The target is a DUF503 domain-containing protein from a Planctomycetota bacterium, and the sequence shown may be just one domain of it.

Target sequence: MLIAALQLELAIPWAMSLKDKRRAVKGLKERIRHRFKASTAEVGDLDLWRSAIIGVVLVGTDARVLEGCCRKIVDYVEEFPNARLEDFALEII

The site lies mostly on β-strands. It combines hydrophobic target residues, including I3, A5, V43, V57, V59 and I93, with polar ones such as Q7, S39 and E91. The binder is a helical, 65-residue minibinder that meets this surface with helices 1 and 3.

Starting binder: SIFELFREFLRKPSSVIARAMRRVERRGGDEDELYELLKQEFSDEEFEKYKIFIRLVIKGFFANQ

The two are predicted to dock like this:
């Protein structure tokens, strides 16, 4: 059993409140979960309006498959209109 | 970083987590059963420290089902 842990660092430059940020983050988390069968949670910058750190987890048996899935998630997030991907990090454990 | 905490979580209780997951999978158990099994294996301090990662791993396991 292998676990892929993907960290997404997001900017929400248009956010004028925590409510604005949380709406954008919720939308992204729901789309990732539905499209990629992954778990998601906001894990950092919780009190910041214009920044969020999202943790994403996938479980599988093949590291190459997991890396491919995580690359597709990153590509999807790069095209997401309501937040900007600033950086990401991936580790398979 | 979340990677360091996550690696620490998996390394320290890895045999317990793997065993709990296999038990729940064999019995057709749900997320609540896995959560309770893992909760019993951590101190209250450890559980609070790793709570978000425990939830992420449980959800990830059942998403793969």
């Amino acid at each position: 059993m292998l676990i892929a842990a993907l960290q997404l660092e997001l900017a929400i430059p248009w956010a004028m409140s925590l409510k604005d940020k949380r709406r954008a983050v919720k939308g992204l988390k729901e789309r990732i979960r539905h499209r990629f069968k992954a778990s998601t949670a906001e894990v950092g910058d919780l009190d910041l309006w214009r920044s969020a750190i999202i943790g994403v987890v996938l479980v599988g048996t093949d590291a190459r498959v997991l890396e491919g899935c995580c690359r597709k998630i990153v590509d999807y997030v790069e095209e997401f209109p309501n937040a900007r991907l600033e950086d990401f990090a991936l580790e398979i454990i | 970083s979340i990677f360091e905490l996550f690696r620490e979580f998996l390394r320290k209780p890895s045999s317990v987590i793997a065993r709990a997951m296999r038990r729940v999978e064999r019995r057709g158990g749900d997320e609540d059963e896995l959560y309770e099994l893992l909760k019993q294996e951590f101190s209250d301090e450890e559980f609070e420290k790793y709570k978000i990662f425990i939830r992420l791993v449980i959800k990830g396991f059942f998403a793969n089902q």

All structures and binding outcomes here come from computation rather than measurement. Each round mutates the baseline, meaning the best binder so far, and is judged against it.

## Round 1: F6Y

Binder F6, in helix 1, rests against target A5 and V57. Is F6Y a favourable change for binding?

No, it is predicted to be unfavourable, and F6 stays. The variant cannot be placed on the target with confidence. One possibility is that the added hydroxyl is costly to bury among nonpolar side chains.

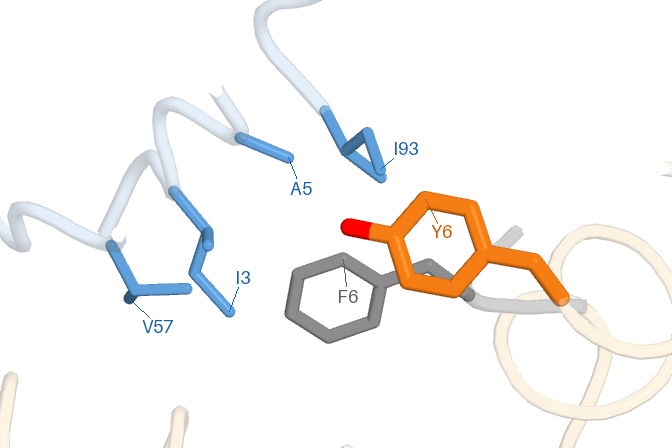
F6Y overlaid on the baseline's pose, with the old side chain in gray, the new one in orange, and target I3, A5, V57 and I93 in blue. These views use one predicted model apiece and draw its polar contacts as dashes; only those that persist from model to model count as bonds in the text.

## Round 2: I2T

Binder I2, at the start of helix 1, touches target Q7 and V43. Is the I2T variant a stronger binder?

Yes, it is predicted to be stronger and becomes the baseline. Threonine keeps these contacts, and binder M21 now reaches target V59. A smaller, partly polar side chain may better suit a spot beside glutamine.

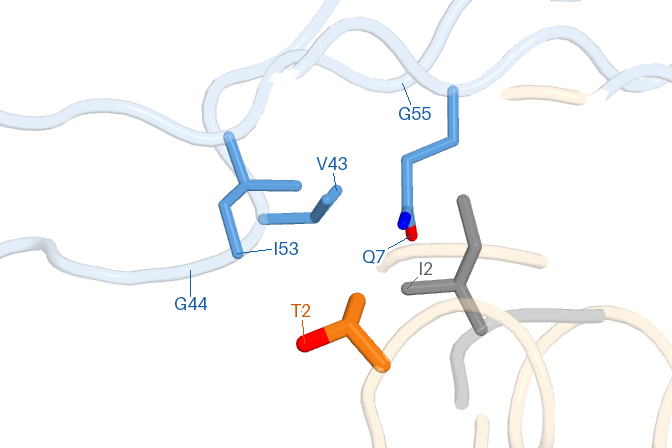
I2T with target Q7, V43 and I53.

## Round 3: E41N

Binder E41, in helix 2, has no lasting contact with the target. Does E41N undermine what the baseline does well?

Yes, predicted binding falls, so E41 stays. Asparagine makes no lasting contact either. The mutation removes a negative charge, but the contacts do not explain the loss.

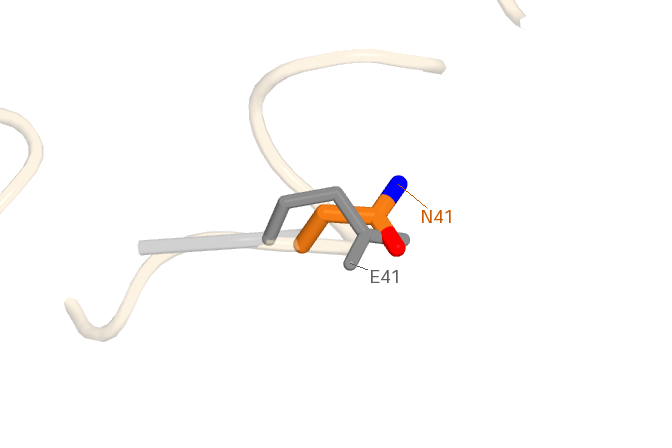
E41N, with no target residue near enough to show.

## Round 4: R11K and F53L

Binder R11, in helix 1, forms a salt bridge with target E91 and touches I93. Binder F53, in helix 3, lies against target V43. Is pairing R11K with F53L bad news for binding?

Yes, predicted binding suffers badly, and both mutations are dropped. No reliable pose emerges. Losing arginine's broad charged group or phenylalanine's ring could be responsible, but this round cannot separate them.

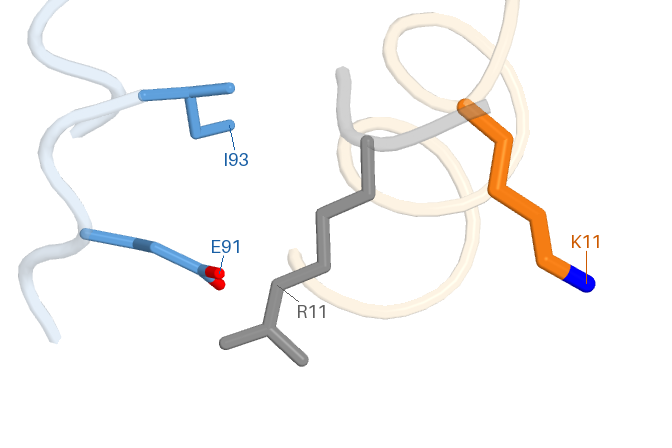
R11K with target E91 and I93.

## Round 5: V57I

Binder V57, in helix 3, touches target I3. Would you call V57I a favourable change?

No, the prediction is unfavourable, and valine stays. Isoleucine touches target I3 and also the target's own V57, but binder M21 loses target V59. The extra bulk may gain local contact at the expense of packing nearby.

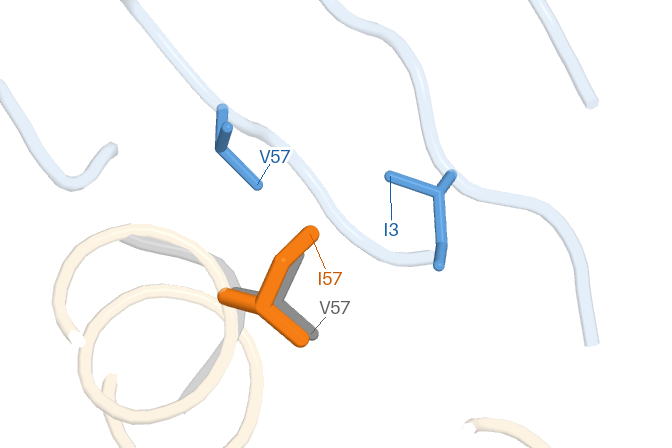
Binder mutation V57I with target I3 and V57.

## Round 6: F61L

Binder F61, in helix 3, covers target M1 and V59. Does the F61L variant bind more strongly?

No, it is modelled as weaker and is set aside. Leucine reaches only target V59, while binder M21 loses that residue and binder V57 loses target I3. The larger ring probably supports packing across this whole patch.

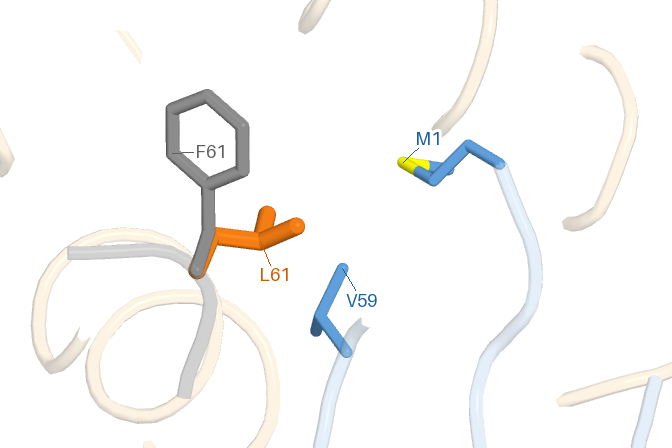
F61L with target M1 and V59.

## Round 7: F3W

Binder F3, in helix 1, lies against target Q7, A89, L90 and E91, with a backbone hydrogen bond to Q7. Does F3W undermine the baseline's hold on the target?

No, it is predicted to build on it, and W3 is carried forward. Tryptophan keeps those interactions and also reaches target A5. Its larger ring system probably covers the neighbouring strands more fully.

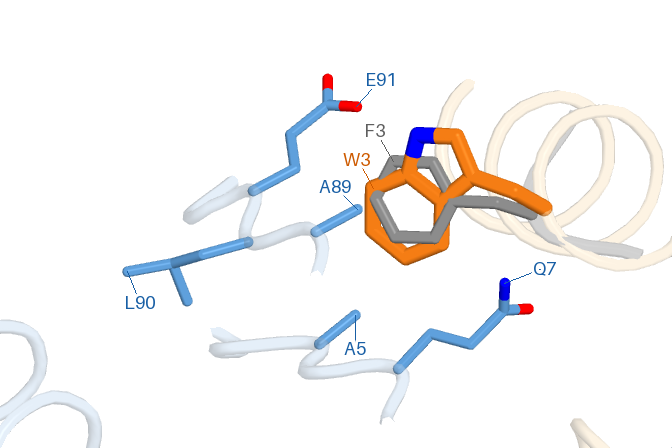
F3W with target A5, Q7, A89, L90 and E91.

## Round 8: F53M

Binder F53 sets its ring against target V43. Is F53M bad news for binding?

Yes, computed binding drops sharply, so F53 stays. Methionine still touches V43, but binder I52 loses target A41 and V43, and binder L56 loses target G55. A rigid ring may seat this stretch of helix 3 in a way that a flexible chain cannot.

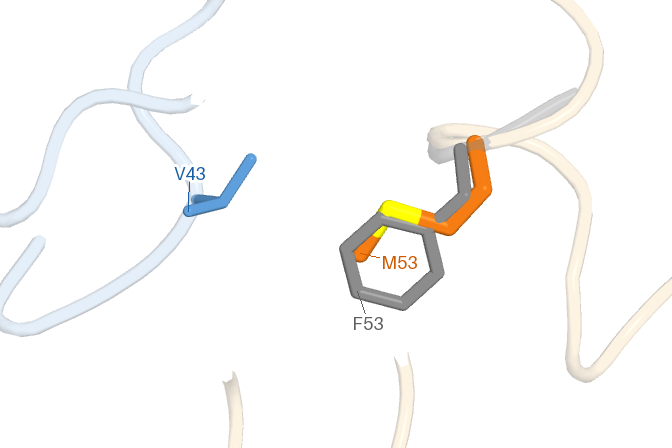
F53M with target V43.

## Round 9: N64S

Binder N64, near the end of helix 3, hydrogen-bonds to the backbone of target K37. Is N64S favourable for binding?

Yes, it is predicted to be favourable and joins the baseline. Serine gives up the hydrogen bond and rests against target V59 instead. The shorter side chain may let the helix end settle more comfortably on the strand.

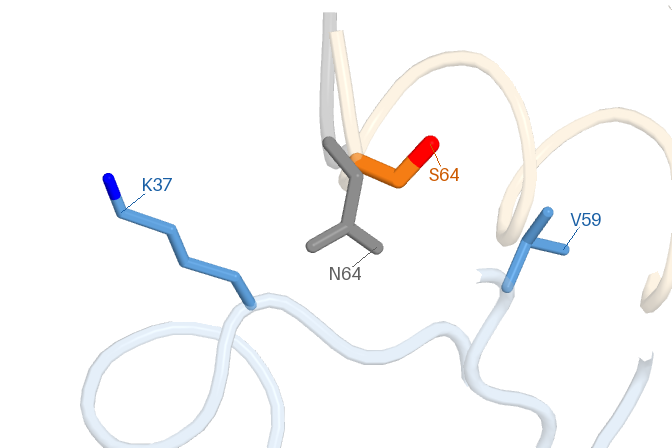
N64S with target K37 and V59.

## Round 10: L56Q and F61T

In helix 3, binder L56 touches target S39, T40, A41, G55 and V57 and makes a backbone hydrogen bond to S39. Binder F61 covers target M1 and V59. Do L56Q and F61T together make a stronger binder?

No, the variant is predicted to be far weaker, and neither mutation is kept. Its position on the target is uncertain. Both put polar groups where hydrophobic ones were packed, a likely cost, though their separate shares are unknown.

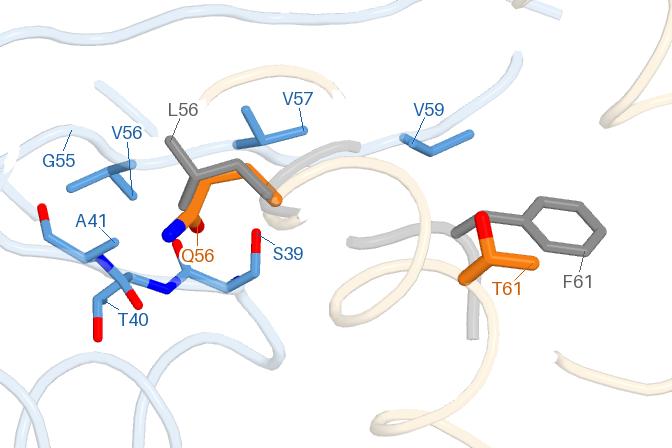
L56Q and F61T overlaid on the baseline's pose, with target S39, T40, A41, G55, V57 and V59.

## Round 11: R11H and I52V

Binder R11 pairs its charge with target E91 and touches I93. Binder I52, in helix 3, meets target A41 and V43. Does combining R11H with I52V undermine the baseline?

No, predicted binding improves, and both are carried forward. Histidine hydrogen-bonds to target E91 and still touches I93, while valine keeps only target V43. The more compact side chains may fit better, but neither can be credited alone.

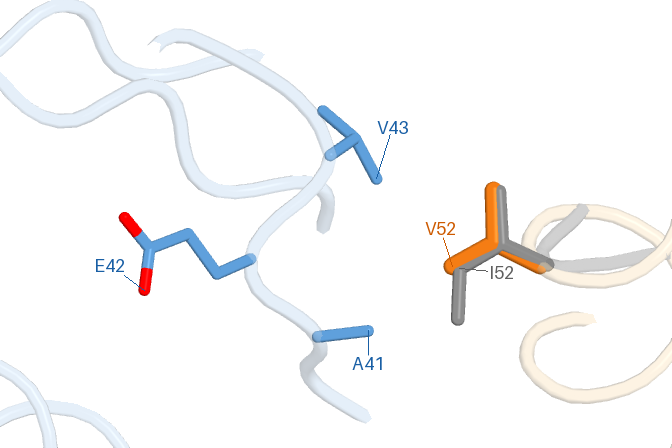
I52V with target A41, E42 and V43.

## Round 12: V24A

Binder V24, in helix 1, makes no consistent contact with the target. Does V24A spell trouble for binding?

Yes, modelled binding suffers, and V24 stays. Alanine also lacks a consistent contact. Binder V57 gains target V57, but binder I17 loses target I3 and binder M21 loses target V59. Valine may help position those helix 1 residues through packing within the binder.

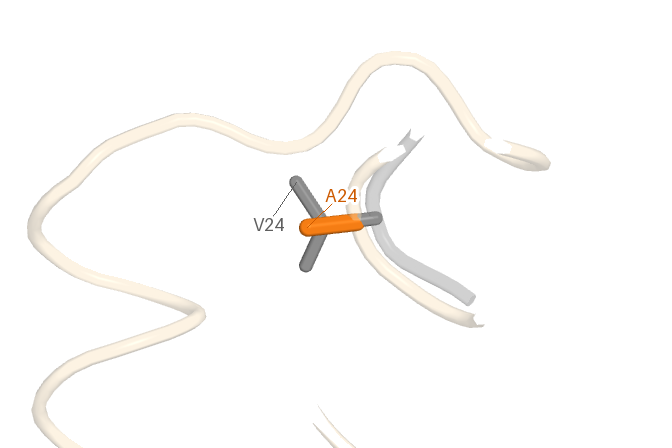
V24A, with no target residue near enough to show.

## Round 13: F53Y

Binder F53 still leans on target V43. Could you say whether F53Y is a favourable change?

It is predicted to be neutral, so the baseline keeps F53. Tyrosine holds the V43 contact, binder T2 trades packing against target Q7 for a hydrogen bond to it, and binder V57 gains target V57. Set beside F53M, this suggests that the aromatic ring is what matters here.

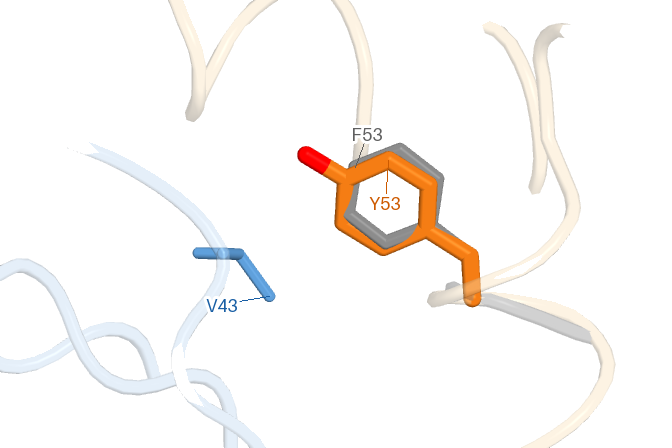
F53Y with target V43.

## Round 14: F6L and L10I

In helix 1, binder F6 touches target A5 and V57, and binder L10 touches target I93. Is the variant with F6L and L10I a stronger binder?

No, it is predicted to be much weaker and is discarded. Binder L6 has no lasting contact, although I10 reaches target A5 and I93. Binder T2 also loses target Q7, and binder V52 loses target V43. Leucine may leave a gap where the ring was, but β-branched isoleucine could also disturb the helix.

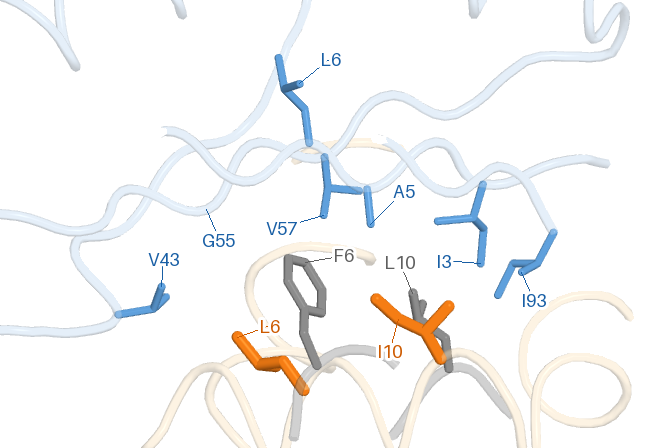
F6L and L10I with target I3, A5, V43, V57 and I93.

## Round 15: W3L

Binder W3 spans target A5, Q7, A89, L90 and E91, with a backbone hydrogen bond to Q7. Does W3L undermine what the baseline does well?

Yes, predicted binding falls steeply, and W3 stays. Leucine keeps the hydrogen bond but lies against only target Q7 and A89. Binder L10 gains target I3, while binder I17 loses it and binder V52 loses target V43. Leucine seems too small for this broad patch.

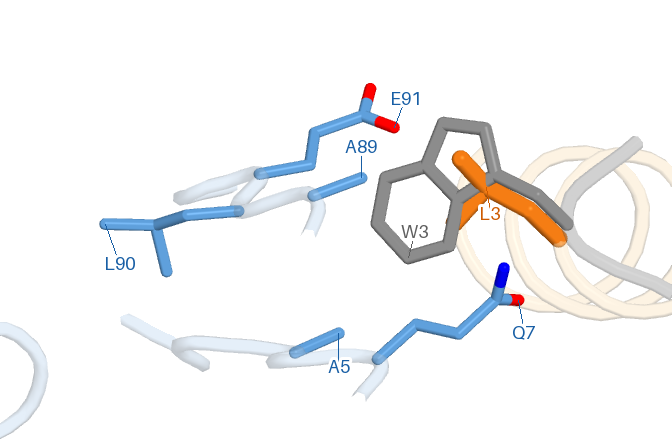
W3L with target A5, Q7, A89, L90 and E91.

## Round 16: R7K

Binder R7, in helix 1, lies along target E91 and forms a salt bridge with it. Is R7K bad news for binding?

No, the prediction is neutral, and the baseline keeps R7. Lysine touches E91 without the salt bridge, and binder V57 gains target V57. Either this bridge contributes little or the new packing offsets its loss.

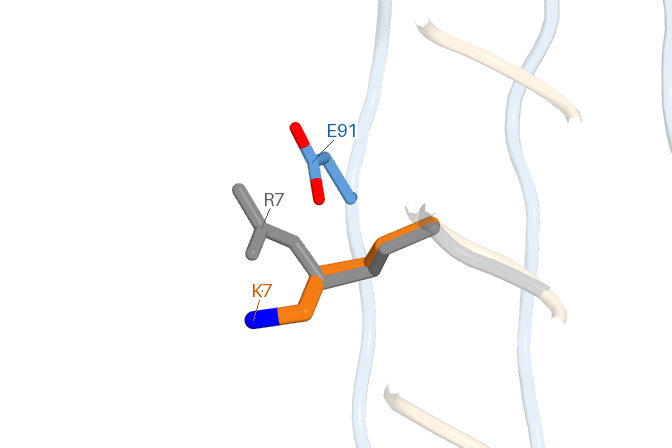
R7K with target E91.

## Round 17: W3F

Binder W3 covers target A5, Q7 and A89 through E91. Is W3F, which restores the starting residue, a favourable change?

No, it is predicted to be strongly unfavourable, so W3 remains. Phenylalanine loses target A5 but keeps the rest, including the backbone hydrogen bond to Q7, and binder L10 gains target I3. As in rounds 7 and 15, tryptophan's breadth appears to matter.

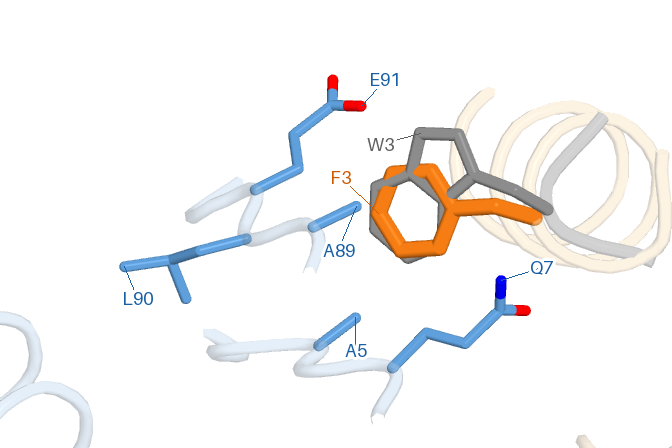
W3F with target A5, Q7, A89, L90 and E91.

## Round 18: P13Y

Binder P13, in helix 1, has no persistent contact with the target. Is the P13Y variant a stronger binder?

Yes, it is computed to be stronger and becomes the baseline. Tyrosine makes no persistent contact either, while binder A63 gains target A38 and binder M21 loses target I3. These shifts do not clearly explain the gain. Replacing proline, which cannot donate a backbone hydrogen bond, may steady the helix.

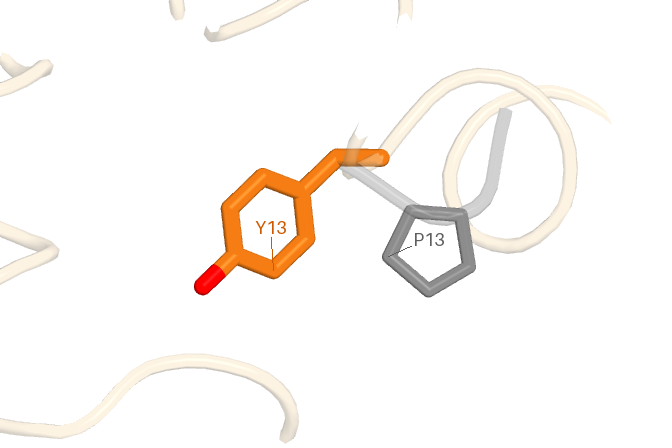
P13Y, with no target residue near enough to show.

## Round 19: G60I

Binder G60, in helix 3, makes a backbone hydrogen bond to target S39. Does G60I undermine the baseline's hold on the target?

Yes, predicted binding is far poorer, and glycine stays. No dependable pose is found. The helix probably passes so close to the target here that a branched side chain has no room.

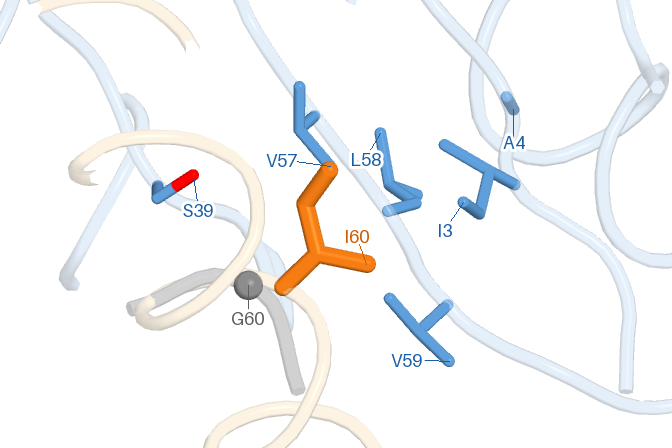
G60I overlaid on the baseline's pose, with target I3, S39, V57 and V59.

## The resulting design and what the target wants

The best design overall is the round 18 variant, which carries I2T, F3W, R11H, P13Y, I52V and N64S. It is predicted to bind far better than the starting binder, and its interface is modelled with confidence.

Final binder: STWELFREFLHKYSSVIARAMRRVERRGGDEDELYELLKQEFSDEEFEKYKVFIRLVIKGFFASQ

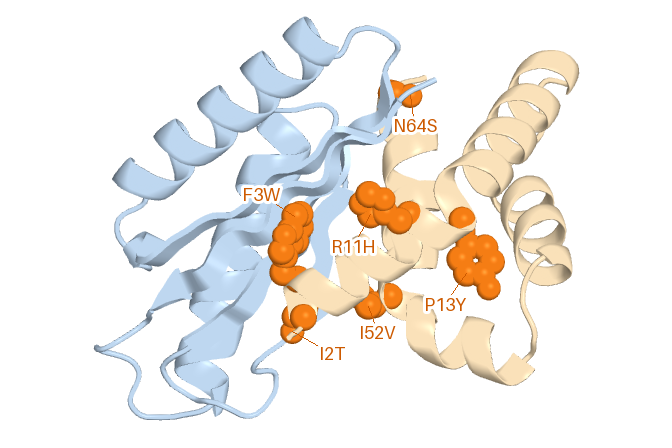
The final complex, with the target in pale blue, the binder in pale orange and the side chains that differ from the start as orange spheres.

On binder helix 1, the predictions favour tryptophan at position 3, spread over target A5, Q7 and A89 through E91, and phenylalanine at 6, against target A5 and V57. They prefer threonine to isoleucine at 2. Binder L10 and H11 meet target I93, while binder R7 and H11 engage target E91, although the salt bridge from position 7 appears dispensable.

On helix 3, they favour an aromatic ring at 53, either phenylalanine or tyrosine, against target V43. They also favour glycine at 60 beside target S39, phenylalanine at 61 over target M1 and V59, valine over isoleucine at 57, and serine over asparagine at 64. Binder L56 lies across target S39 through A41, G55 and V57 and probably needs to stay hydrophobic, though it is only tested in a paired mutation, as are positions 10, 11 and 52.

Away from direct contact, the predictions prefer tyrosine to proline at 13 and favour keeping binder V24 and E41. At the interface, they argue against shrinking the aromatic side chains, putting polar groups at 6, 56 or 61, and adding bulk at 57 or 60.